Client: The target is the gammaproteobacterial acid stress protein IbaG: MLGFASPCSSQLRTIPRLSNAVVSVNGMGMQVELIEQRLLEHFPSSDVKVNGDGSHFDVRVVSAAFLDLRAVKRQQLVYAAVNDWIKDGSLHAINIKALTPDEAQP

The starting design is a 77-residue minibinder: SITLTIIREGDVITIIIRLDDGRTYVFTLENGRIFFRKYNANGETTEIREARKKAQEVLDDEVYELLKEFYRRLESA

The predicted pose of the binder on its target:
């Protein structure tokens, strides 16, 4: 049972990383939506944007919860939310940016 | 703000910390050993070394605390 209708085939404009997505269906490997969902669970009411190709992911979390926290502490909080995936190898590479709403303004 | 990148390739973990002022720290953790490289804002590398005990001497306090927390979590895994 796949569960998904192959979102990688409908979403991709470049295909070279399809094999990573396929590897992980359970399997399907790490997906943008999984990371986004996990981060929203840990940072409710935040602005979470996740981009990635199945192997490398860019994560941007904008949250008022980061107010009064040093940037290093913010990074620790985001890392902690996905640490289990880093430890078991499901998440191979992640780039984290954690901002307050003020820092996210242009 | 800072940007943190974590890359795990088998037994090698690379941690990249990019500061707002353009400085970049790259730490490679392999088999209980730590290698690090520091890049100035203009991209010049200043050091590559095995420096577990010396990391505190070359890092800003905030970066050092981040690394202490990551070491703790990585070692406990």
């Amino acid at each position: 049972m796949l569960g998904f209708a192959s979102p990688c085939s409908s979403q991709l404009r470049t295909i070279p990383r399809l094999s990573n997505a396929v590897v992980s269906v359970n399997g399907m490997g790490m997906q943008v939506e999984l990371i986004e969902q996990r981060l929203l669970e840990h940072f409710p009411s935040s602005d979470v944007k996740v981009n990635g190709d199945g192997s490398h992911f860019d994560v941007r979390v904008v949250s008022a919860a980061f107010l009064d926290l040093r940037a290093v502490k913010r990074q620790q909080l985001v890392y902690a939310a996905v640490n289990d995936w880093i430890k078991d190898g499901s998440l191979h590479a992640i780039n984290i940016k954690a901002l307050t709403p003020d820092e996210a303004q242009p | 703000s800072i940007t943190l990148t974590i890359i795990r390739e088998g037994d090698v973990i690379t941690i990249i910390i990019r500061l707002d002022d353009g400085r970049t720290y790259v730490f490679t953790l392999e088999n209980g050993r730590i290698f690090f490289r520091k890049y100035n804002a203009n991209g010049e590398t200043t050091e590559i070394r095995e420096a577990r005990k010396k990391a505190q001497e070359v890092l800003d306090d905030e970066v050092y605390e981040l690394l202490k927390e990551f070491y703790r979590r990585l070692e406990s895994a």

Where do they meet?

Consultant: The binder's first strand pairs with the target's His92 to Ile96, while its helix lies against target Arg70, Val72, Gln76, Tyr79 and Ala80. All structures and effects here come from computational prediction, not measurement. Each mutant is compared with the template, the best design so far.

Client: What does A77L do? The binder's terminal Ala77 only grazes target Lys87.

Consultant: The predicted effect is neutral. Leucine rests against Lys87, but this peripheral contact apparently adds little.

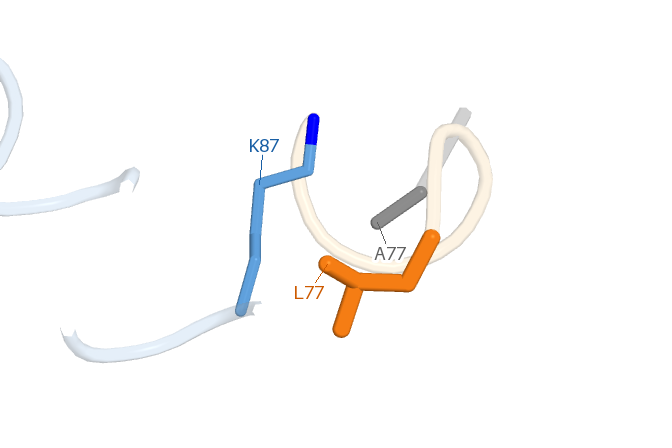
A77L beside target Lys87, with the old side chain gray, the new one orange and target residues blue. Here and below, any dashes link polar atoms that lie close in one sampled model; the text counts only contacts that most of the models share.

Client: And polar A77Q in the same spot?

Consultant: It ranks about the same. Glutamine also reaches Lys87, suggesting a tolerant position. Alanine stays.

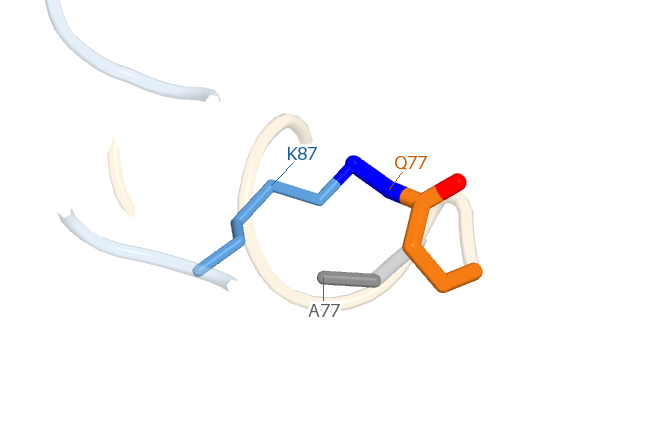
A77Q beside target Lys87.

Client: What about I2M, R8N and E62D? Loop residue Ile2 touches target Ala71, Val72 and Gln75. Strand residue Arg8 hydrogen-bonds to the target's Lys87 and His92 backbones, and helical Glu62 lies against its Arg70 and Val72.

Consultant: This mutant ranks better and becomes the template. Met2 keeps the same partners, Asn8 bonds to target Ile86 and His92, and Asp62 forms a salt bridge with Arg70. Shorter polar side chains may fit better, but no edit is isolated.

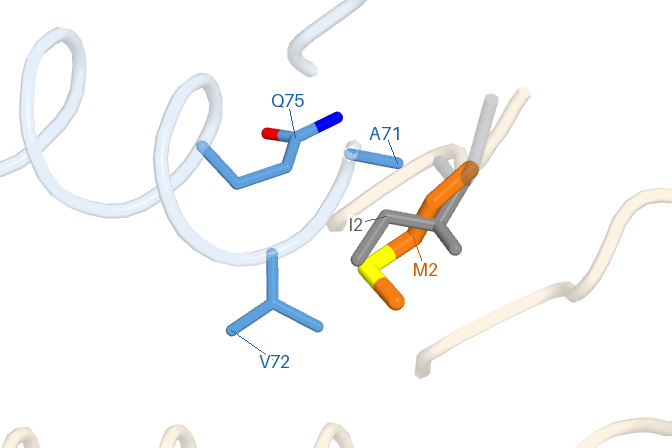
I2M with target Ala71, Val72 and Gln75, the old binder overlaid on the new pose.

Client: Then I15L with A77V? Ile15, in the second strand, has no lasting target contact, and Ala77 skims Lys87.

Consultant: The predicted effect is positive, so both are kept. Leu15 stays off the interface, Val77's backbone bonds to Lys87, and binder Glu65 gains a salt bridge to target Arg70. Leu15 might adjust the binder's core, though credit is uncertain.

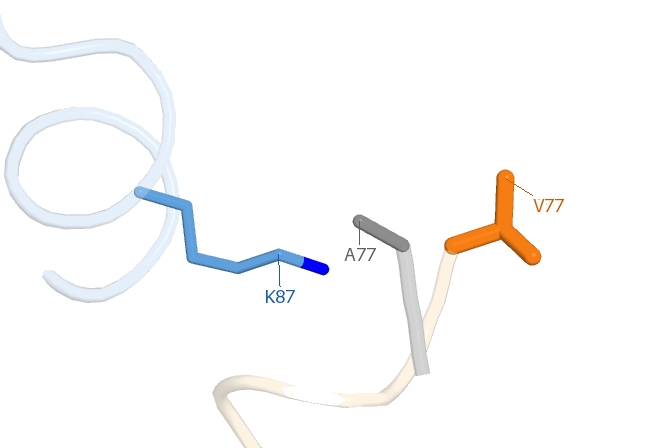
A77V beside target Lys87.

Client: How does F70Y fare? Phe70, on the binder's helix, leans on target Tyr79 and bonds to it through the backbone.

Consultant: It is predicted to bind worse. Tyrosine still touches Tyr79, but that bond and Glu65's salt bridge disappear. The added hydroxyl may crowd the helix out of place.

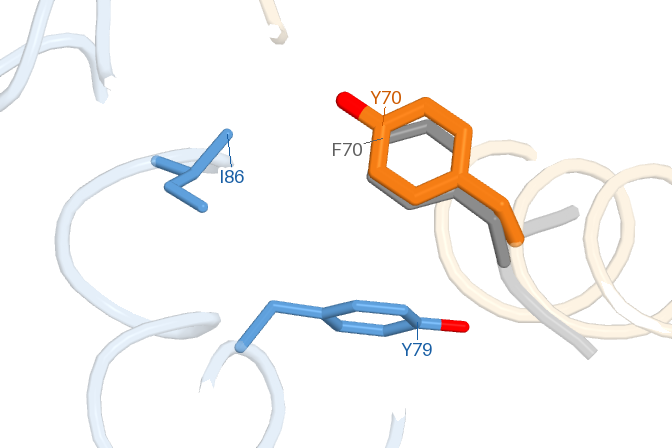
F70Y with target Tyr79 and Ile86.

Client: And E69Y next door, where glutamate touches target Gln76?

Consultant: It is predicted to improve binding and joins the template. Tyr69 covers both Gln76 and Tyr79, and binder Glu65 gains a salt bridge to target Lys73. A broad ring probably suits this surface better than a carboxylate.

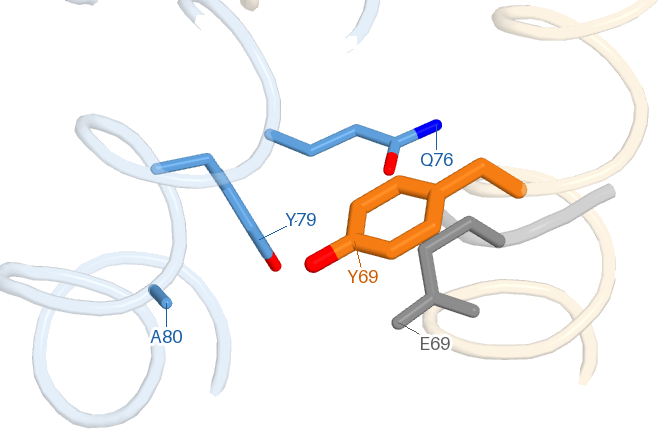
E69Y with target Gln76, Tyr79 and Ala80.

Client: What about I6W with L66N? Strand residue Ile6 touches target Tyr79 and pairs with Ile94, while helical Leu66 rests on target Val72.

Consultant: The pair ranks far worse, with no reliable pose to inspect. Extra bulk in the strand or lost hydrophobic packing in the helix could be responsible.

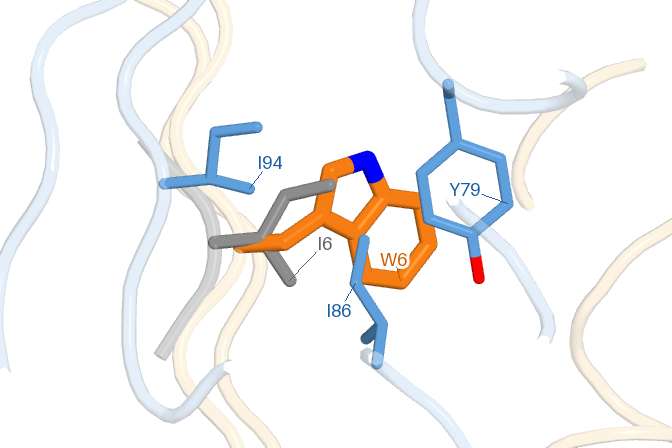
I6W with target Tyr79, Ile86 and Ile94.

Client: And L4I, I7G and E65Y? In the strand, Leu4 touches target Gln75 and pairs with Ile96, and Ile7 touches Ala93. Glu65 bridges to target Arg70 and Lys73.

Consultant: The predicted effect is strongly negative, and the binder's placement is uncertain. Glycine may loosen the strand and tyrosine cannot form salt bridges, but the causes are inseparable here.

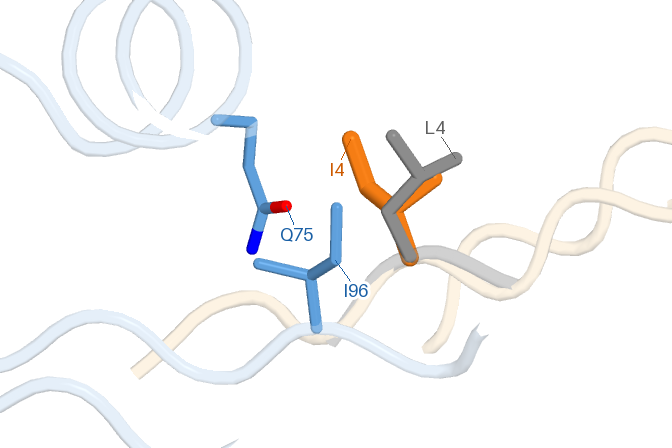
L4I with target Gln75 and Ile96, the mutant overlaid on the earlier design's pose.

Client: What of L4H and I7L, at those same strand contacts?

Consultant: They are predicted to impair binding greatly. His4 hydrogen-bonds to Gln75 and Leu7 still touches Ala93, so the contacts explain little. Burying a polar ring may be costly, or leucine may support the strand less well.

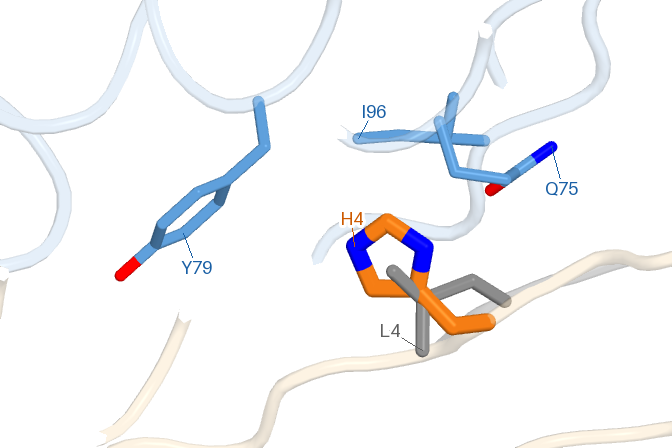
L4H with target Gln75, Tyr79 and Ile96.

Client: What about I6W alone, where isoleucine meets target Tyr79 and Ile94?

Consultant: It ranks far worse. Tryptophan keeps those contacts and reaches target Ile86, yet is probably too large for the space. This edit alone could account for the earlier result with L66N.

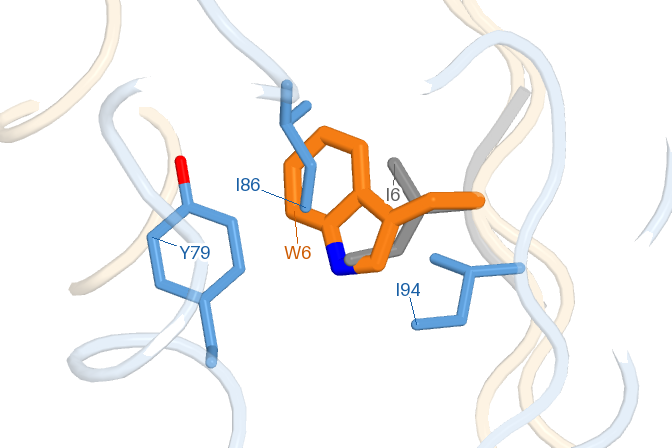
I6W alone with target Tyr79, Ile86 and Ile94.

Client: And M2I, R18P and D62N? Met2 touches target Ala71 and Gln75, second-strand Arg18 brushes target Asn95, and Asp62 pairs with target Arg70.

Consultant: This mutant is predicted to bind far worse, and no dependable pose emerges. Proline may disrupt the binder's sheet, and asparagine removes a complementary charge. Either could contribute.

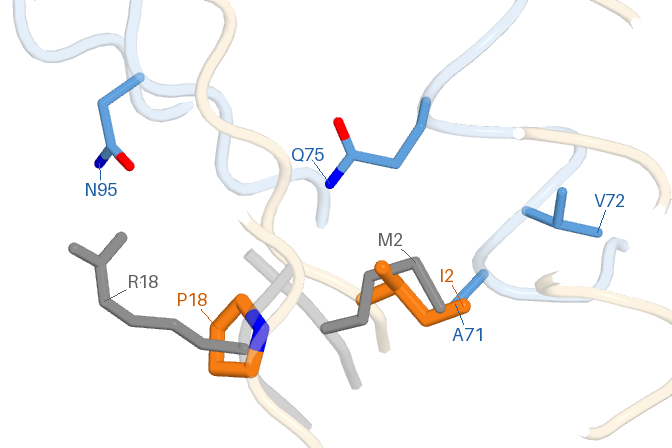
M2I and R18P with target Ala71, Val72, Gln75 and Asn95, the mutant overlaid on the earlier design's pose.

Client: What does V77Q do, given that Val77 now has no persistent target contact?

Consultant: The ranking is essentially unchanged, and valine stays. Glutamine finds no stable partner either, consistent with a tolerant terminus.

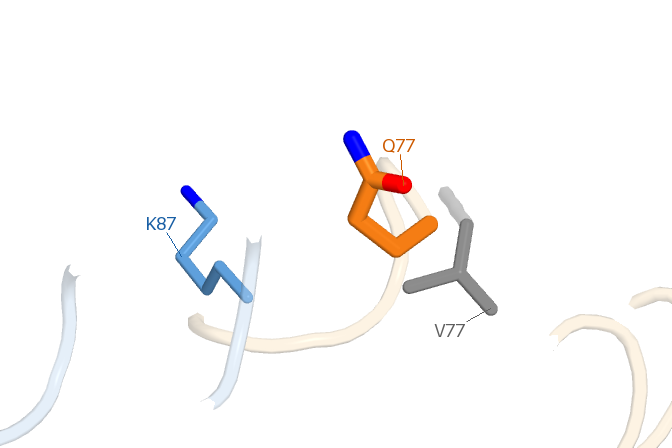
V77Q near target Lys87.

Client: And L4Q, replacing the leucine that lies against target Gln75?

Consultant: The predicted effect is negative. Gln4 hydrogen-bonds to Gln75 and keeps the backbone pairing with Ile96, but the new bond probably cannot repay the lost nonpolar packing.

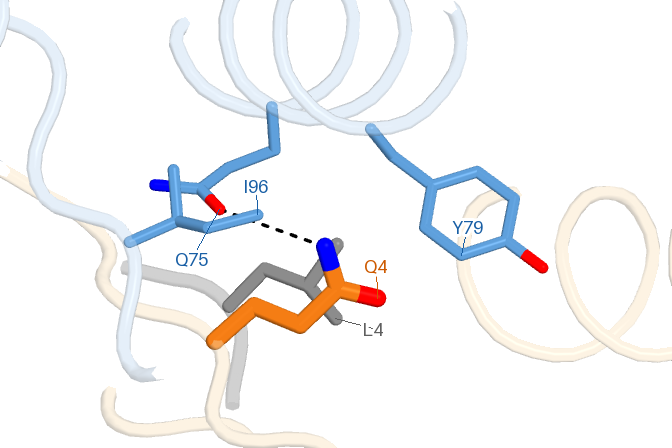
L4Q with target Gln75, Tyr79 and Ile96.

Client: How about L4M at that same contact?

Consultant: It ranks better and enters the template. Met4 touches both Gln75 and Tyr79, so a flexible, nonpolar chain seems to fill this space well. Other new contacts, such as binder Thr3 with target Lys97, also appear with L4Q and are a less likely explanation.

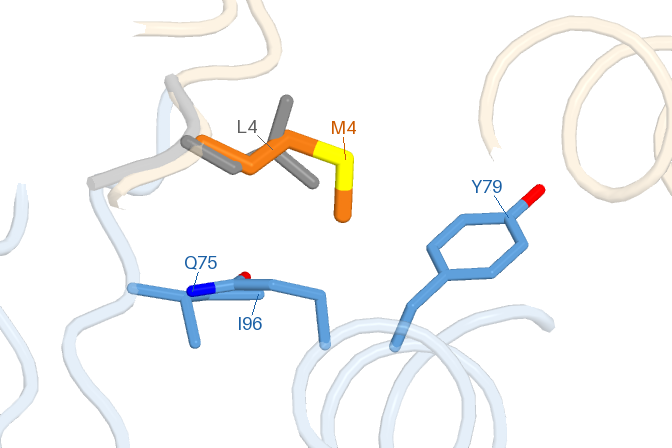
L4M with target Gln75, Tyr79 and Ile96.

Client: What about E65A? The glutamate forms salt bridges with target Arg70 and Lys73 and touches Val72.

Consultant: It is predicted to impair binding severely. Alanine loses the bridges and only skims target Val72 and Gln76. This basic patch appears to need an acidic partner with reach.

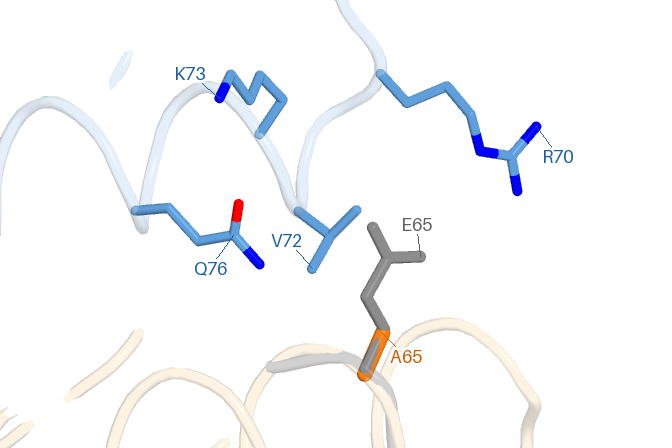
E65A with target Arg70, Val72, Lys73 and Gln76.

Client: And M4L with L74M? Met4 lies on target Gln75 and Tyr79, which helical Leu74 just brushes, along with Lys87.

Consultant: The mutant ranks worse. Met74 settles against Lys87, but Leu4 no longer reaches Tyr79. Undoing L4M is the likely cause, although L74M's own effect is unknown.

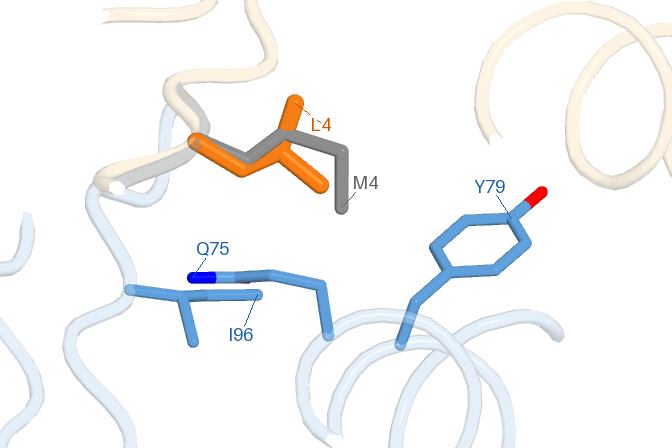
M4L with target Gln75, Tyr79 and Ile96.

Client: What does F70V do, where the binder's phenylalanine meets target Tyr79?

Consultant: It is predicted to bind better and is carried forward. Valine still touches Tyr79, while binder Ile6 loses packing against target Ile86 and Ile94, so the contacts don't explain the gain. Given the tyrosine result, less bulk may let the helix sit more comfortably.

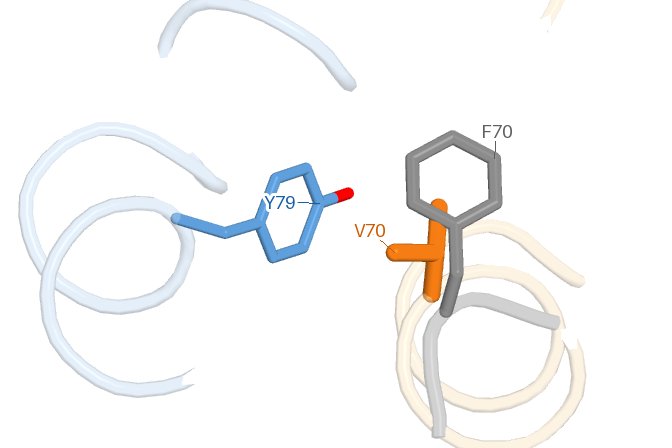
F70V beside target Tyr79.

Client: And S1V, N8R and L66R? Terminal Ser1 grazes target Leu99, Asn8 bonds to target Ile86 and His92, and Leu66 covers target Val72 and Gln75.

Consultant: The predicted effect is strongly negative. Val1 touches Lys97 and Leu99, but binder Arg8 loses the Ile86 bond. Binder Arg66 keeps its partners, while Glu65's bridge to target Arg70 disappears. Positive charge near the basic patch may be unwelcome, though no edit is isolated.

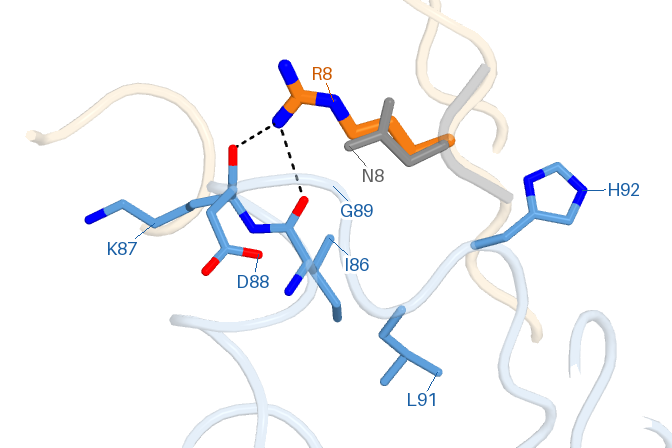
N8R with target Ile86, Lys87, Asp88, Gly89, Leu91 and His92.

Client: Which design is best overall?

Consultant: The template carrying I2M, L4M, R8N, I15L, E62D, E69Y, F70V and A77V. It has a confidently predicted interface and ranks far better than the start.

Its sequence is: SMTMTIINEGDVITLIIRLDDGRTYVFTLENGRIFFRKYNANGETTEIREARKKAQEVLDDDVYELLKYVYRRLESV

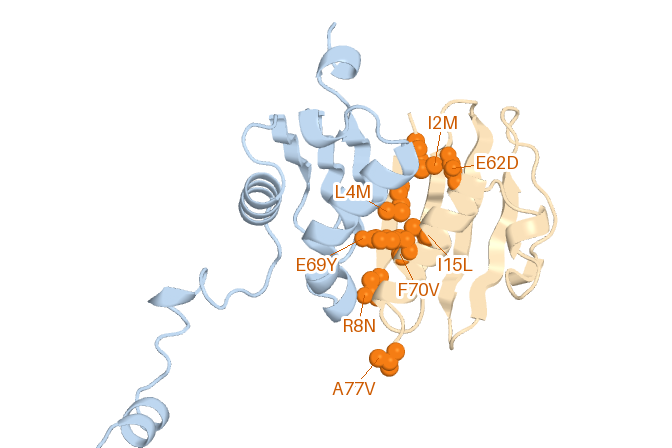
The final complex, with the target pale blue, the binder pale orange and side chains differing from the start as orange spheres.

Client: So what does this target want from a binder?

Consultant: The predictions favor an intact strand whose positions 4, 6 and 8 pair with target Ile96, Ile94 and His92. Around target Tyr79, they favor flexible, nonpolar methionine at 4, compact isoleucine at 6, aromatic tyrosine at 69 and small valine at 70. Facing target Arg70 and Lys73, they favor acidic side chains, most clearly Glu65. Support for Met2, Asn8, Leu15, Asp62 and Leu66 comes only from combined edits, and position 77 seems to matter little.

They disfavor polar residues at 4, tryptophan at 6, tyrosine at 70 and stripping the acid from 65. Glycine or proline in the strands and positive charge at 66 are also suspect, though less certainly.